Researcher: How does a binder grip a mostly helical surface crowded with acidic side chains? Carboxylates are costly to strip of water, and the nonpolar patches lie right beside them. The target is a DUF4145 domain-containing protein from the Terrabacteria group, and the binder is a nanobody, each numbered sequentially along its chain.

Target: MDRIEVRTILEASDHQAEWLPVRGLGRRFVDVPHPICDAASEAYACYSIRSYRAAILLARSVIEAVAKDKGLTSGTLSSKIDHLAEVAELPGLLVETAHEIRHLGNEMALGDFVADVTEEECDDVLAFMSSLLQYIYQMPAHLTRYREAREARRANGRDGR

Starting nanobody: QVQLQESGGGLVQAGGSLRLSCAASGHTHSLAAIGWFRQAPGKEREFVGAIRLISGYLSYADSVKDRFTISRDNAKNTVYLEMNNLKPEDTAVYYCAAKKSIYGTSSDINGYDYWGQGTQVTVSS

A model of the two together, with the target as the first chain:
């Protein structure tokens, strides 16, 4: 990790602490399409170094990319969320939360944001982003593998009921 | 509408423990946070601690953070305040409150939309 080495070299400060480097700690999103996975991981990396505004803007970009992956390539983010909710049959809680996050992200995009973004607001946004990816990509993929494994076991006839 | 019901209050000796419950009912799936506040006689209502329901993020007032723990039982739609090493200064009516919006800190009393009726905690010396 090259960034860890750079921070360690700047050791004019306290030797006693294991100083965590200014390196984001991303998160793995298995079964999520690569560009979406990378953006989501980067959002968590930003969060880990307290770059909360950047993390929220990336989370908004993840929602856009999910909509695009589901064939929603034009219109406002608001209309994409509504259409995504319909085509993916999203639970109402996820739809409501997506609109709250869209609203927060819009306020941050152009620098007219007056209030500071807090860690807890950002943590909510990233937790929602993770839940959306889990619902849309990860849970369906897991269920598919589970069904295929059970069908293979049944076809082999080795299970004693 | 959301209704909140606190329980678990009572009389306890200093150094003792109590666990408060906040049961939420109604349209609870849109809530962003559950917070605990307290009001001692003659004092303003003050923040004790909160849990953000989407992320699980926990926050506590400095005066309690080594002694109080917030936890959640999603199956029962209930948030708990576990209070340990109680002191006479902890004597107060304890309220749970619910926040609809993800905007703002959990410690801002003005950001809470629904309030319970309160439960009395009395710590004797």

Modeller: All structures and outcomes here come from prediction rather than measurement, so real binding may differ. Initially, CDR2 lies against the target helix spanning Glu119 to Phe128, while CDR3 reaches the target's Glu100, Leu104, Glu120 and Glu121.

Researcher: Take the binder's Tyr103 to Arg, in CDR3. The tyrosine rests against the target's Leu104.

Modeller: Computed binding goes up, making this the incumbent, the best design so far. Arginine keeps that contact and adds salt bridges to the target's Glu107 and Glu121, although the binder's Thr105 loosens from the target's Thr118. Charge pairing plausibly helps in this setting.

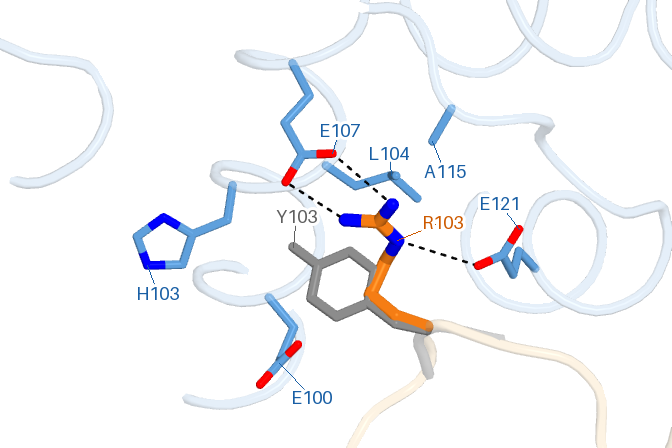
Tyr103 to Arg near the target's Leu104, Glu107 and Glu121, with the old side chain gray, the new one orange and target residues blue. In every panel, a dashed line is a polar contact in that particular model; some don't hold up in repeat predictions, and the text doesn't count them.

Researcher: What about Arg52 to Glu with Gly104 to His? In CDR2, Arg52 forms salt bridges with the target's Glu120 and Asp124. In CDR3, the backbone of Gly104 hydrogen-bonds to the target's Glu121.

Modeller: The modelled interaction gets much weaker, with no reliable placement of the nanobody. Glutamate would face like charges and histidine could crowd the backbone contact, so either might be responsible.

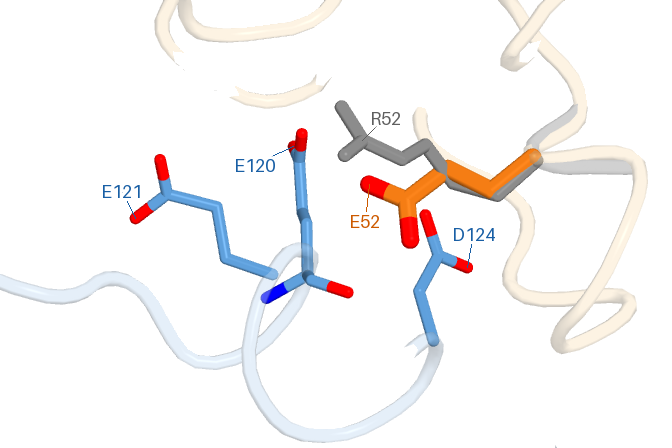
Arg52 to Glu, overlaid on the earlier pose, with the target's Glu120, Glu121 and Asp124.

Researcher: Suppose Ser30 goes to Tyr and Arg103 to Ile. Ser30, in CDR1, grazes the target's Leu93 and Glu96, while Arg103 has the contacts just described.

Modeller: Computed binding is about level, and the incumbent stays. Tyr30 leans on the target's Gly92 and Glu96, Ile103 gives up the salt bridges, and the binder's Ile102 gains a backbone hydrogen bond to the target's Glu100. Either gains offset losses or those bridges are dispensable.

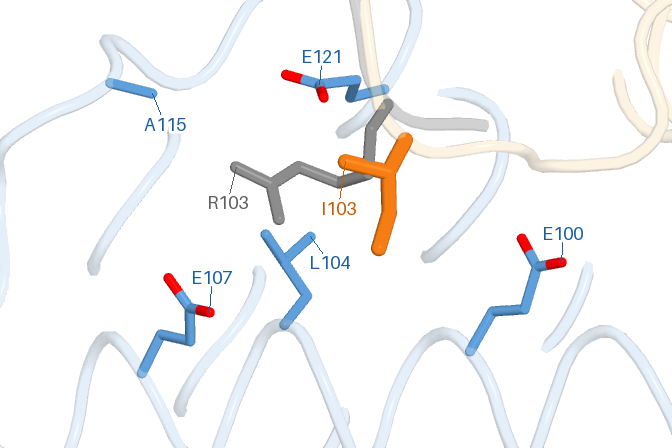
Arg103 to Ile among the target's Glu100, Leu104, Glu107 and Glu121.

Researcher: And Gly104 to Ile alone, where the backbone bonds to the target's Glu121?

Modeller: That is expected to reduce affinity sharply. The hydrogen bond disappears, and isoleucine only brushes the target's Glu120 and Glu121. A branched side chain probably prevents the close approach or backbone shape that glycine allows.

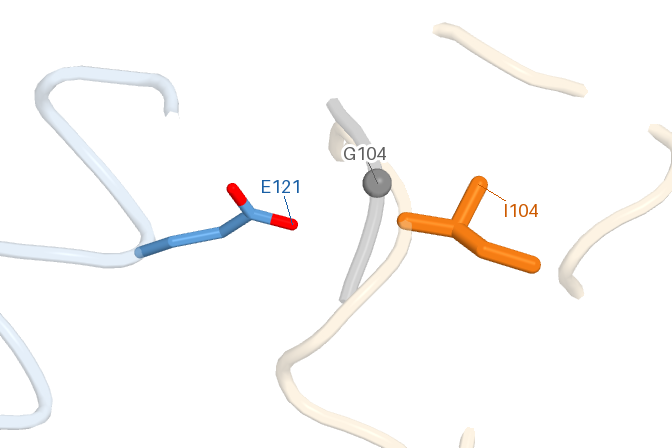
Gly104 to Ile beside the target's Glu121.

Researcher: How about Ile102 to Tyr with Thr105 to Arg, both in CDR3? Ile102 contacts the target's Glu100 and Asp124, and Thr105 skims its Thr118 and Glu120.

Modeller: The modelled interaction gets stronger, and both changes join the incumbent. Tyr102 keeps the same partners and Arg105 settles against the target's Thr118, while the binder's Ile54 loses a contact with the target's Thr97. A broader ring and a positive charge near acidic residues could each help, though Arg105 shows no salt bridge.

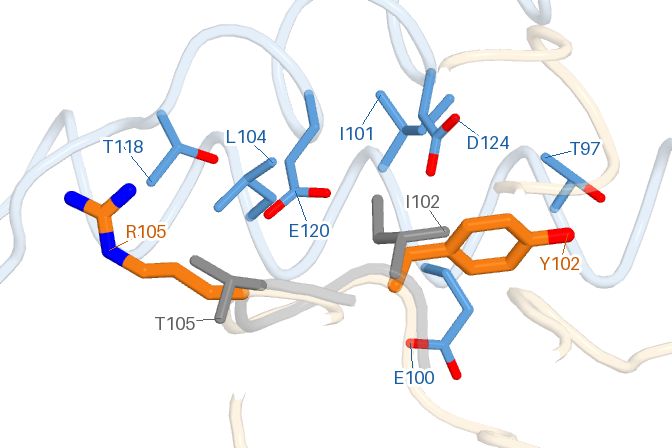
Ile102 to Tyr and Thr105 to Arg, with the target's Glu100, Thr118, Glu120 and Asp124.

Researcher: Consider His29 to Tyr with Ile54 to Leu. His29, in CDR1, lightly meets the target's Leu93 and Glu96. Ile54, in CDR2, sits against its Asp124, Ala127 and Phe128.

Modeller: Predicted affinity hardly moves, so neither is kept. Tyr29 only grazes the target's Leu93, and Leu54 retains the target's Ala127 and Phe128 but not Asp124. That nonpolar patch seems to accept either isomer.

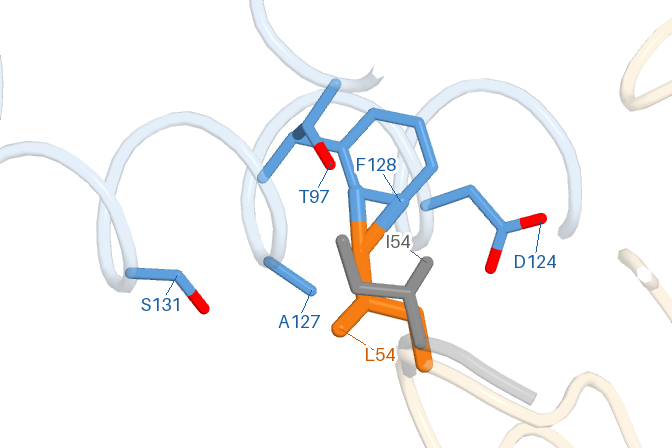
Ile54 to Leu near the target's Asp124, Ala127 and Phe128.

Researcher: What happens with Arg52 to Asn and Gly104 to Pro? The old residues hold the salt bridges to the target's Glu120 and Asp124 and the backbone bond to its Glu121.

Modeller: Computed binding goes down steeply, and the docking becomes uncertain. Asparagine is short and neutral, while proline restricts the backbone and has no amide hydrogen to donate. Either could undo the fit.

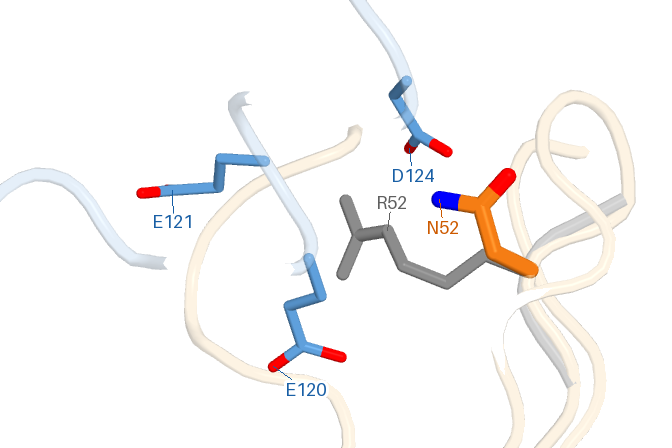
Arg52 to Asn, superimposed on the earlier pose, with the target's Glu120, Glu121 and Asp124.

Researcher: Take Ser55 to Val, in CDR2. The serine nestles against the target's Asp123 and Asp124, hydrogen-bonding to the latter.

Modeller: This is expected to reduce affinity greatly. Valine touches the target's Asp123 but cannot replace the hydrogen bond. The binder's Arg52 also loses packing against the target's Asp124, though Tyr102 gains contact with the target's Phe128. A small hydroxyl probably suits this spot because it satisfies the carboxylate it covers.

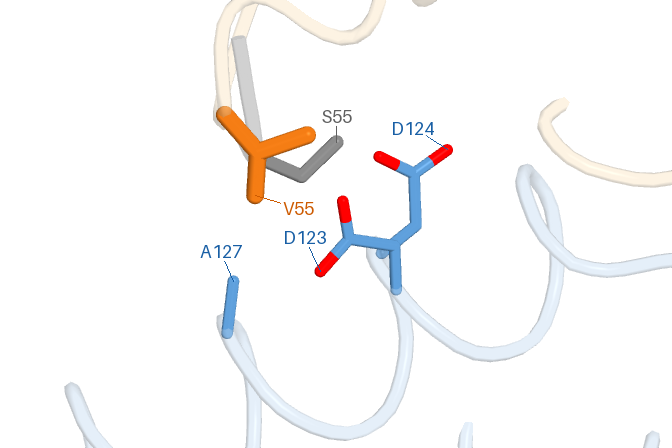
Ser55 to Val beside the target's Asp123, Asp124 and Ala127.

Researcher: What of Arg52 to Tyr with Tyr57 to His? Arg52 pairs with the target's Glu120 and Asp124, and Tyr57, also in CDR2, lies across its Glu119, Glu120 and Asp123.

Modeller: The modelled interaction is far weaker, and no trustworthy arrangement emerges. Tyrosine cannot supply arginine's charge, and histidine offers a smaller ring, but their effects cannot be separated.

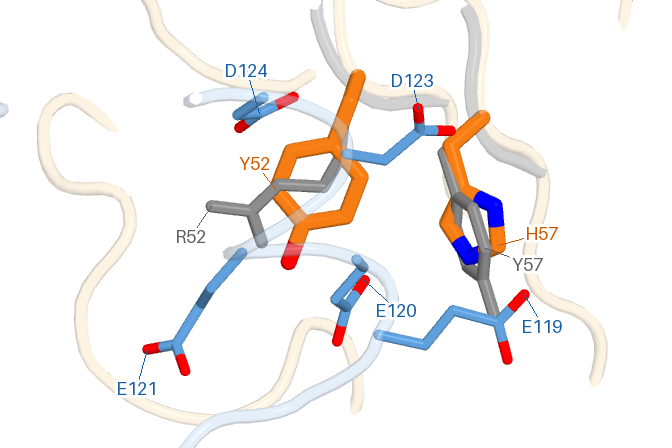
Arg52 to Tyr and Tyr57 to His, laid onto the earlier pose, with the target's Glu119, Glu120, Asp123 and Asp124.

Researcher: And Ser55 to Asn with Gly104 to Tyr, the residues that hydrogen-bond to the target's Asp124 and Glu121 respectively?

Modeller: Computed binding falls a long way, leaving the nanobody's position unresolved. Both changes add bulk where a small residue sits close to a carboxylate, so crowding is a reasonable guess.

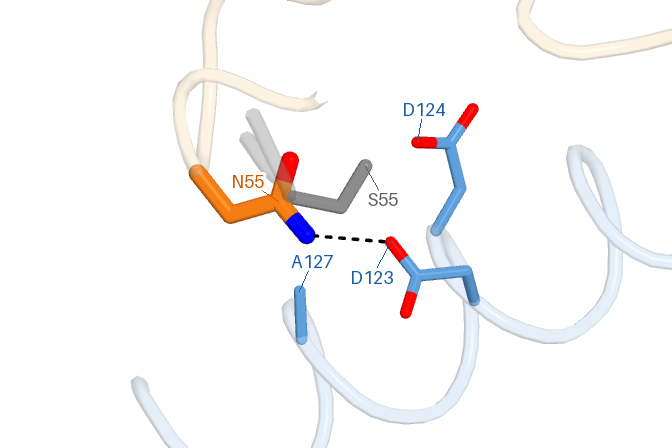
Ser55 to Asn with the target's Asp123, Asp124 and Ala127.

Researcher: Suppose Ser55 to Asn comes with Ser30 to His instead. Ser55 bonds to the target's Asp124, and Ser30 just reaches its Glu96.

Modeller: The modelled interaction gets weaker, though less drastically. His30 remains peripheral. Asn55 hydrogen-bonds to the target's Asp123 in place of Asp124 and touches its Ala127. The binder's Tyr102 gains contact with the target's Leu104 and Phe128 and a bond to the backbone of its Glu100. Losing the bond to Asp124 may outweigh these gains, which would fit the valine result.

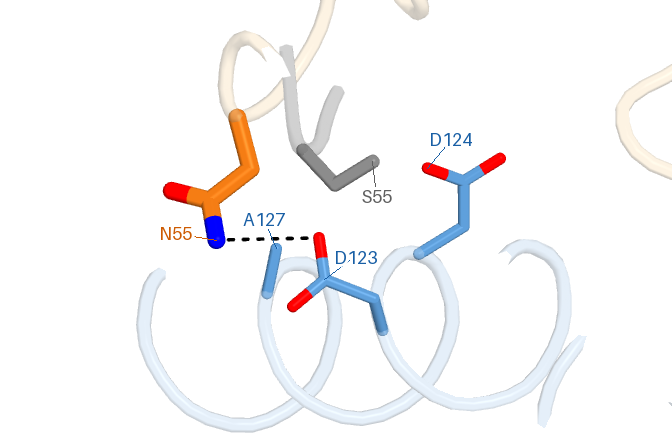
Ser55 to Asn near the target's Asp123, Asp124 and Ala127.

Researcher: How does Tyr57 to Ser fare with Tyr102 to Glu? Tyr57 covers the target's Glu119, Glu120 and Asp123, and Tyr102 meets its Glu100 and Asp124.

Modeller: Computed binding goes down. Ser57 hydrogen-bonds to the target's Asp123 and the binder's Ser55 adds a backbone bond to the target's Asp124, but the ring's broad contact is gone. Glu102 keeps its neighbours while bringing negative charge close to that same Asp124. Lost packing and repulsion may both contribute.

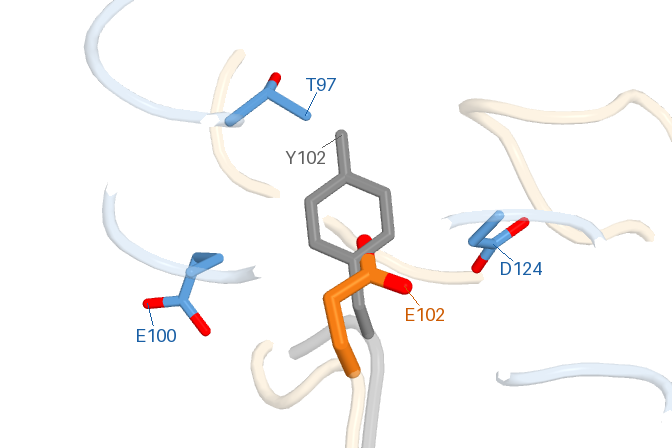
Tyr102 to Glu among the target's Thr97, Glu100 and Asp124.

Researcher: What about Arg103 to Asp? In the incumbent, the arginine touches the target's Leu104 and forms a salt bridge with its Glu107.

Modeller: Affinity is expected to drop sharply. The nanobody shifts, and Asp103 hydrogen-bonds to the backbone of the target's Gly92. Nearby glutamates may disfavor the old arrangement, though that need not hold in every sequence context.

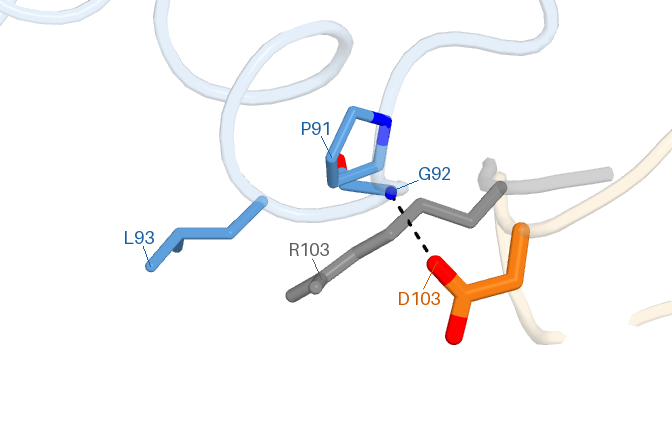
Arg103 to Asp, with the old binder laid onto the new pose near the target's Pro91, Gly92 and Leu93.

Researcher: Consider Arg52 to Lys with Tyr102 to Asp. Arg52 bridges the target's Glu120 and Asp124, while Tyr102 rests on its Glu100 and Asp124.

Modeller: The modelled interaction weakens greatly, without a dependable binding geometry. Lysine keeps the charge but lacks arginine's broad hydrogen-bonding head, and aspartate would sit among acids. This pair cannot tell us whether lysine alone would serve.

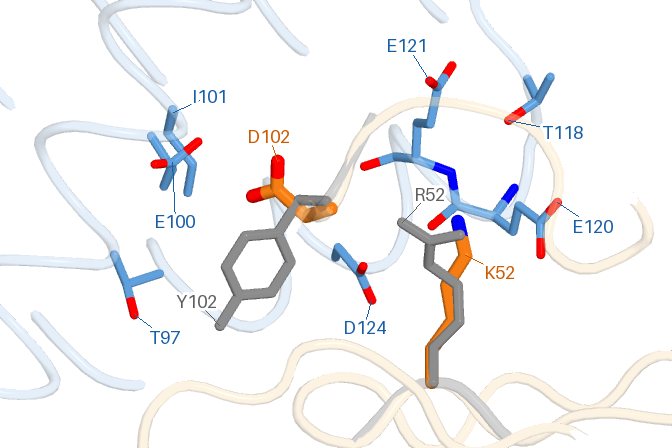
Arg52 to Lys and Tyr102 to Asp, overlaid on the earlier pose, with the target's Glu100, Glu120 and Asp124.

Researcher: And Arg103 to Glu, replacing the residue that contacts the target's Leu104 and Glu107?

Modeller: Down goes computed binding, by a wide margin, and the complex has no convincing arrangement. Repulsion from the target's Glu107 or Glu121 is possible, but there are no reliable contacts to confirm it.

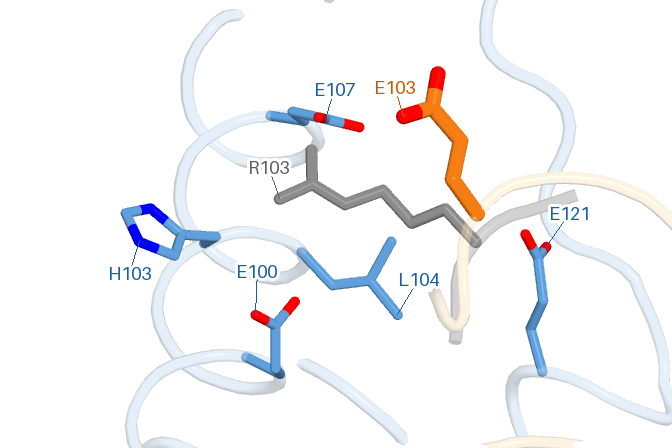
Arg103 to Glu, superimposed on the earlier pose, with the target's Leu104, Glu107 and Glu121.

Researcher: What about Ile54 to Leu with Arg103 to Asp? Ile54 lies against the target's Asp124, Ala127 and Phe128, and Arg103 against its Leu104 and Glu107.

Modeller: Together they are expected to enhance affinity, and both enter the incumbent. Leu54 keeps those contacts and adds the target's Thr97. Asp103 forms a salt bridge with the target's Arg102, despite lying near its Glu121, and the binder's Tyr102 gains the target's Thr97 and Ile101. Aspartate alone was strongly unfavorable, and leucine made no difference when paired with Tyr29. Perhaps leucine supports a seating in which aspartate finds a positive partner, though the contacts do not establish how.

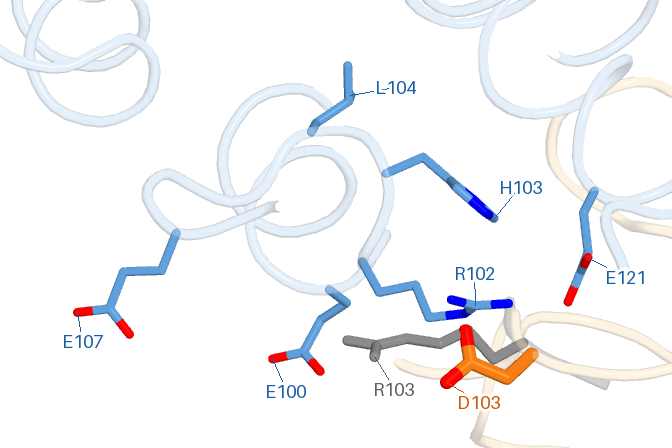
Arg103 to Asp among the target's Arg102, Leu104, Glu107 and Glu121.

Researcher: Which design comes out best overall?

Modeller: That one, with far stronger predicted binding than the start and a confidently modelled interface. It carries Ile54 to Leu, Ile102 to Tyr, Tyr103 to Asp and Thr105 to Arg.

Final nanobody: QVQLQESGGGLVQAGGSLRLSCAASGHTHSLAAIGWFRQAPGKEREFVGAIRLLSGYLSYADSVKDRFTISRDNAKNTVYLEMNNLKPEDTAVYYCAAKKSYDGRSSDINGYDYWGQGTQVTVSS

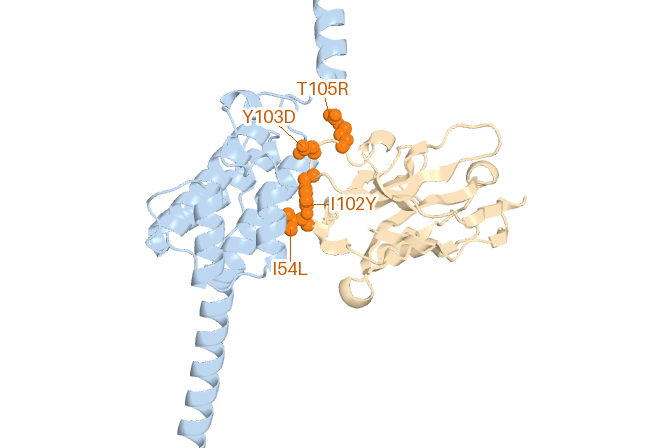
The final complex, with the target pale blue, the binder pale orange and side chains that differ from the start as orange spheres.

Researcher: So what does this target want from a binder?

Modeller: The predictions favor precise polar partners for its acidic helix. On the binder, that means a small hydroxyl at Ser55 for the target's Asp124, and Gly104 for a backbone bond to its Glu121. Arg52 pairs with the target's Glu120 and Asp124, and every variant replacing it fares badly, though always alongside another change. The binder's Ser106, never varied, also hydrogen-bonds to that Glu120.

Around this core, the favored design has aliphatic Leu54 on the target's Ala127 and Phe128, rings at Tyr57 and Tyr102, and Arg105 against the target's Thr118. The CDR1 changes show no clear benefit. The predictions argue against bulk at binder positions 55 and 104, and against adding acids without a positive partner. Binder position 103 depends on context: arginine suits the target's glutamates, while aspartate is favored only alongside Leu54, where it reaches the target's Arg102.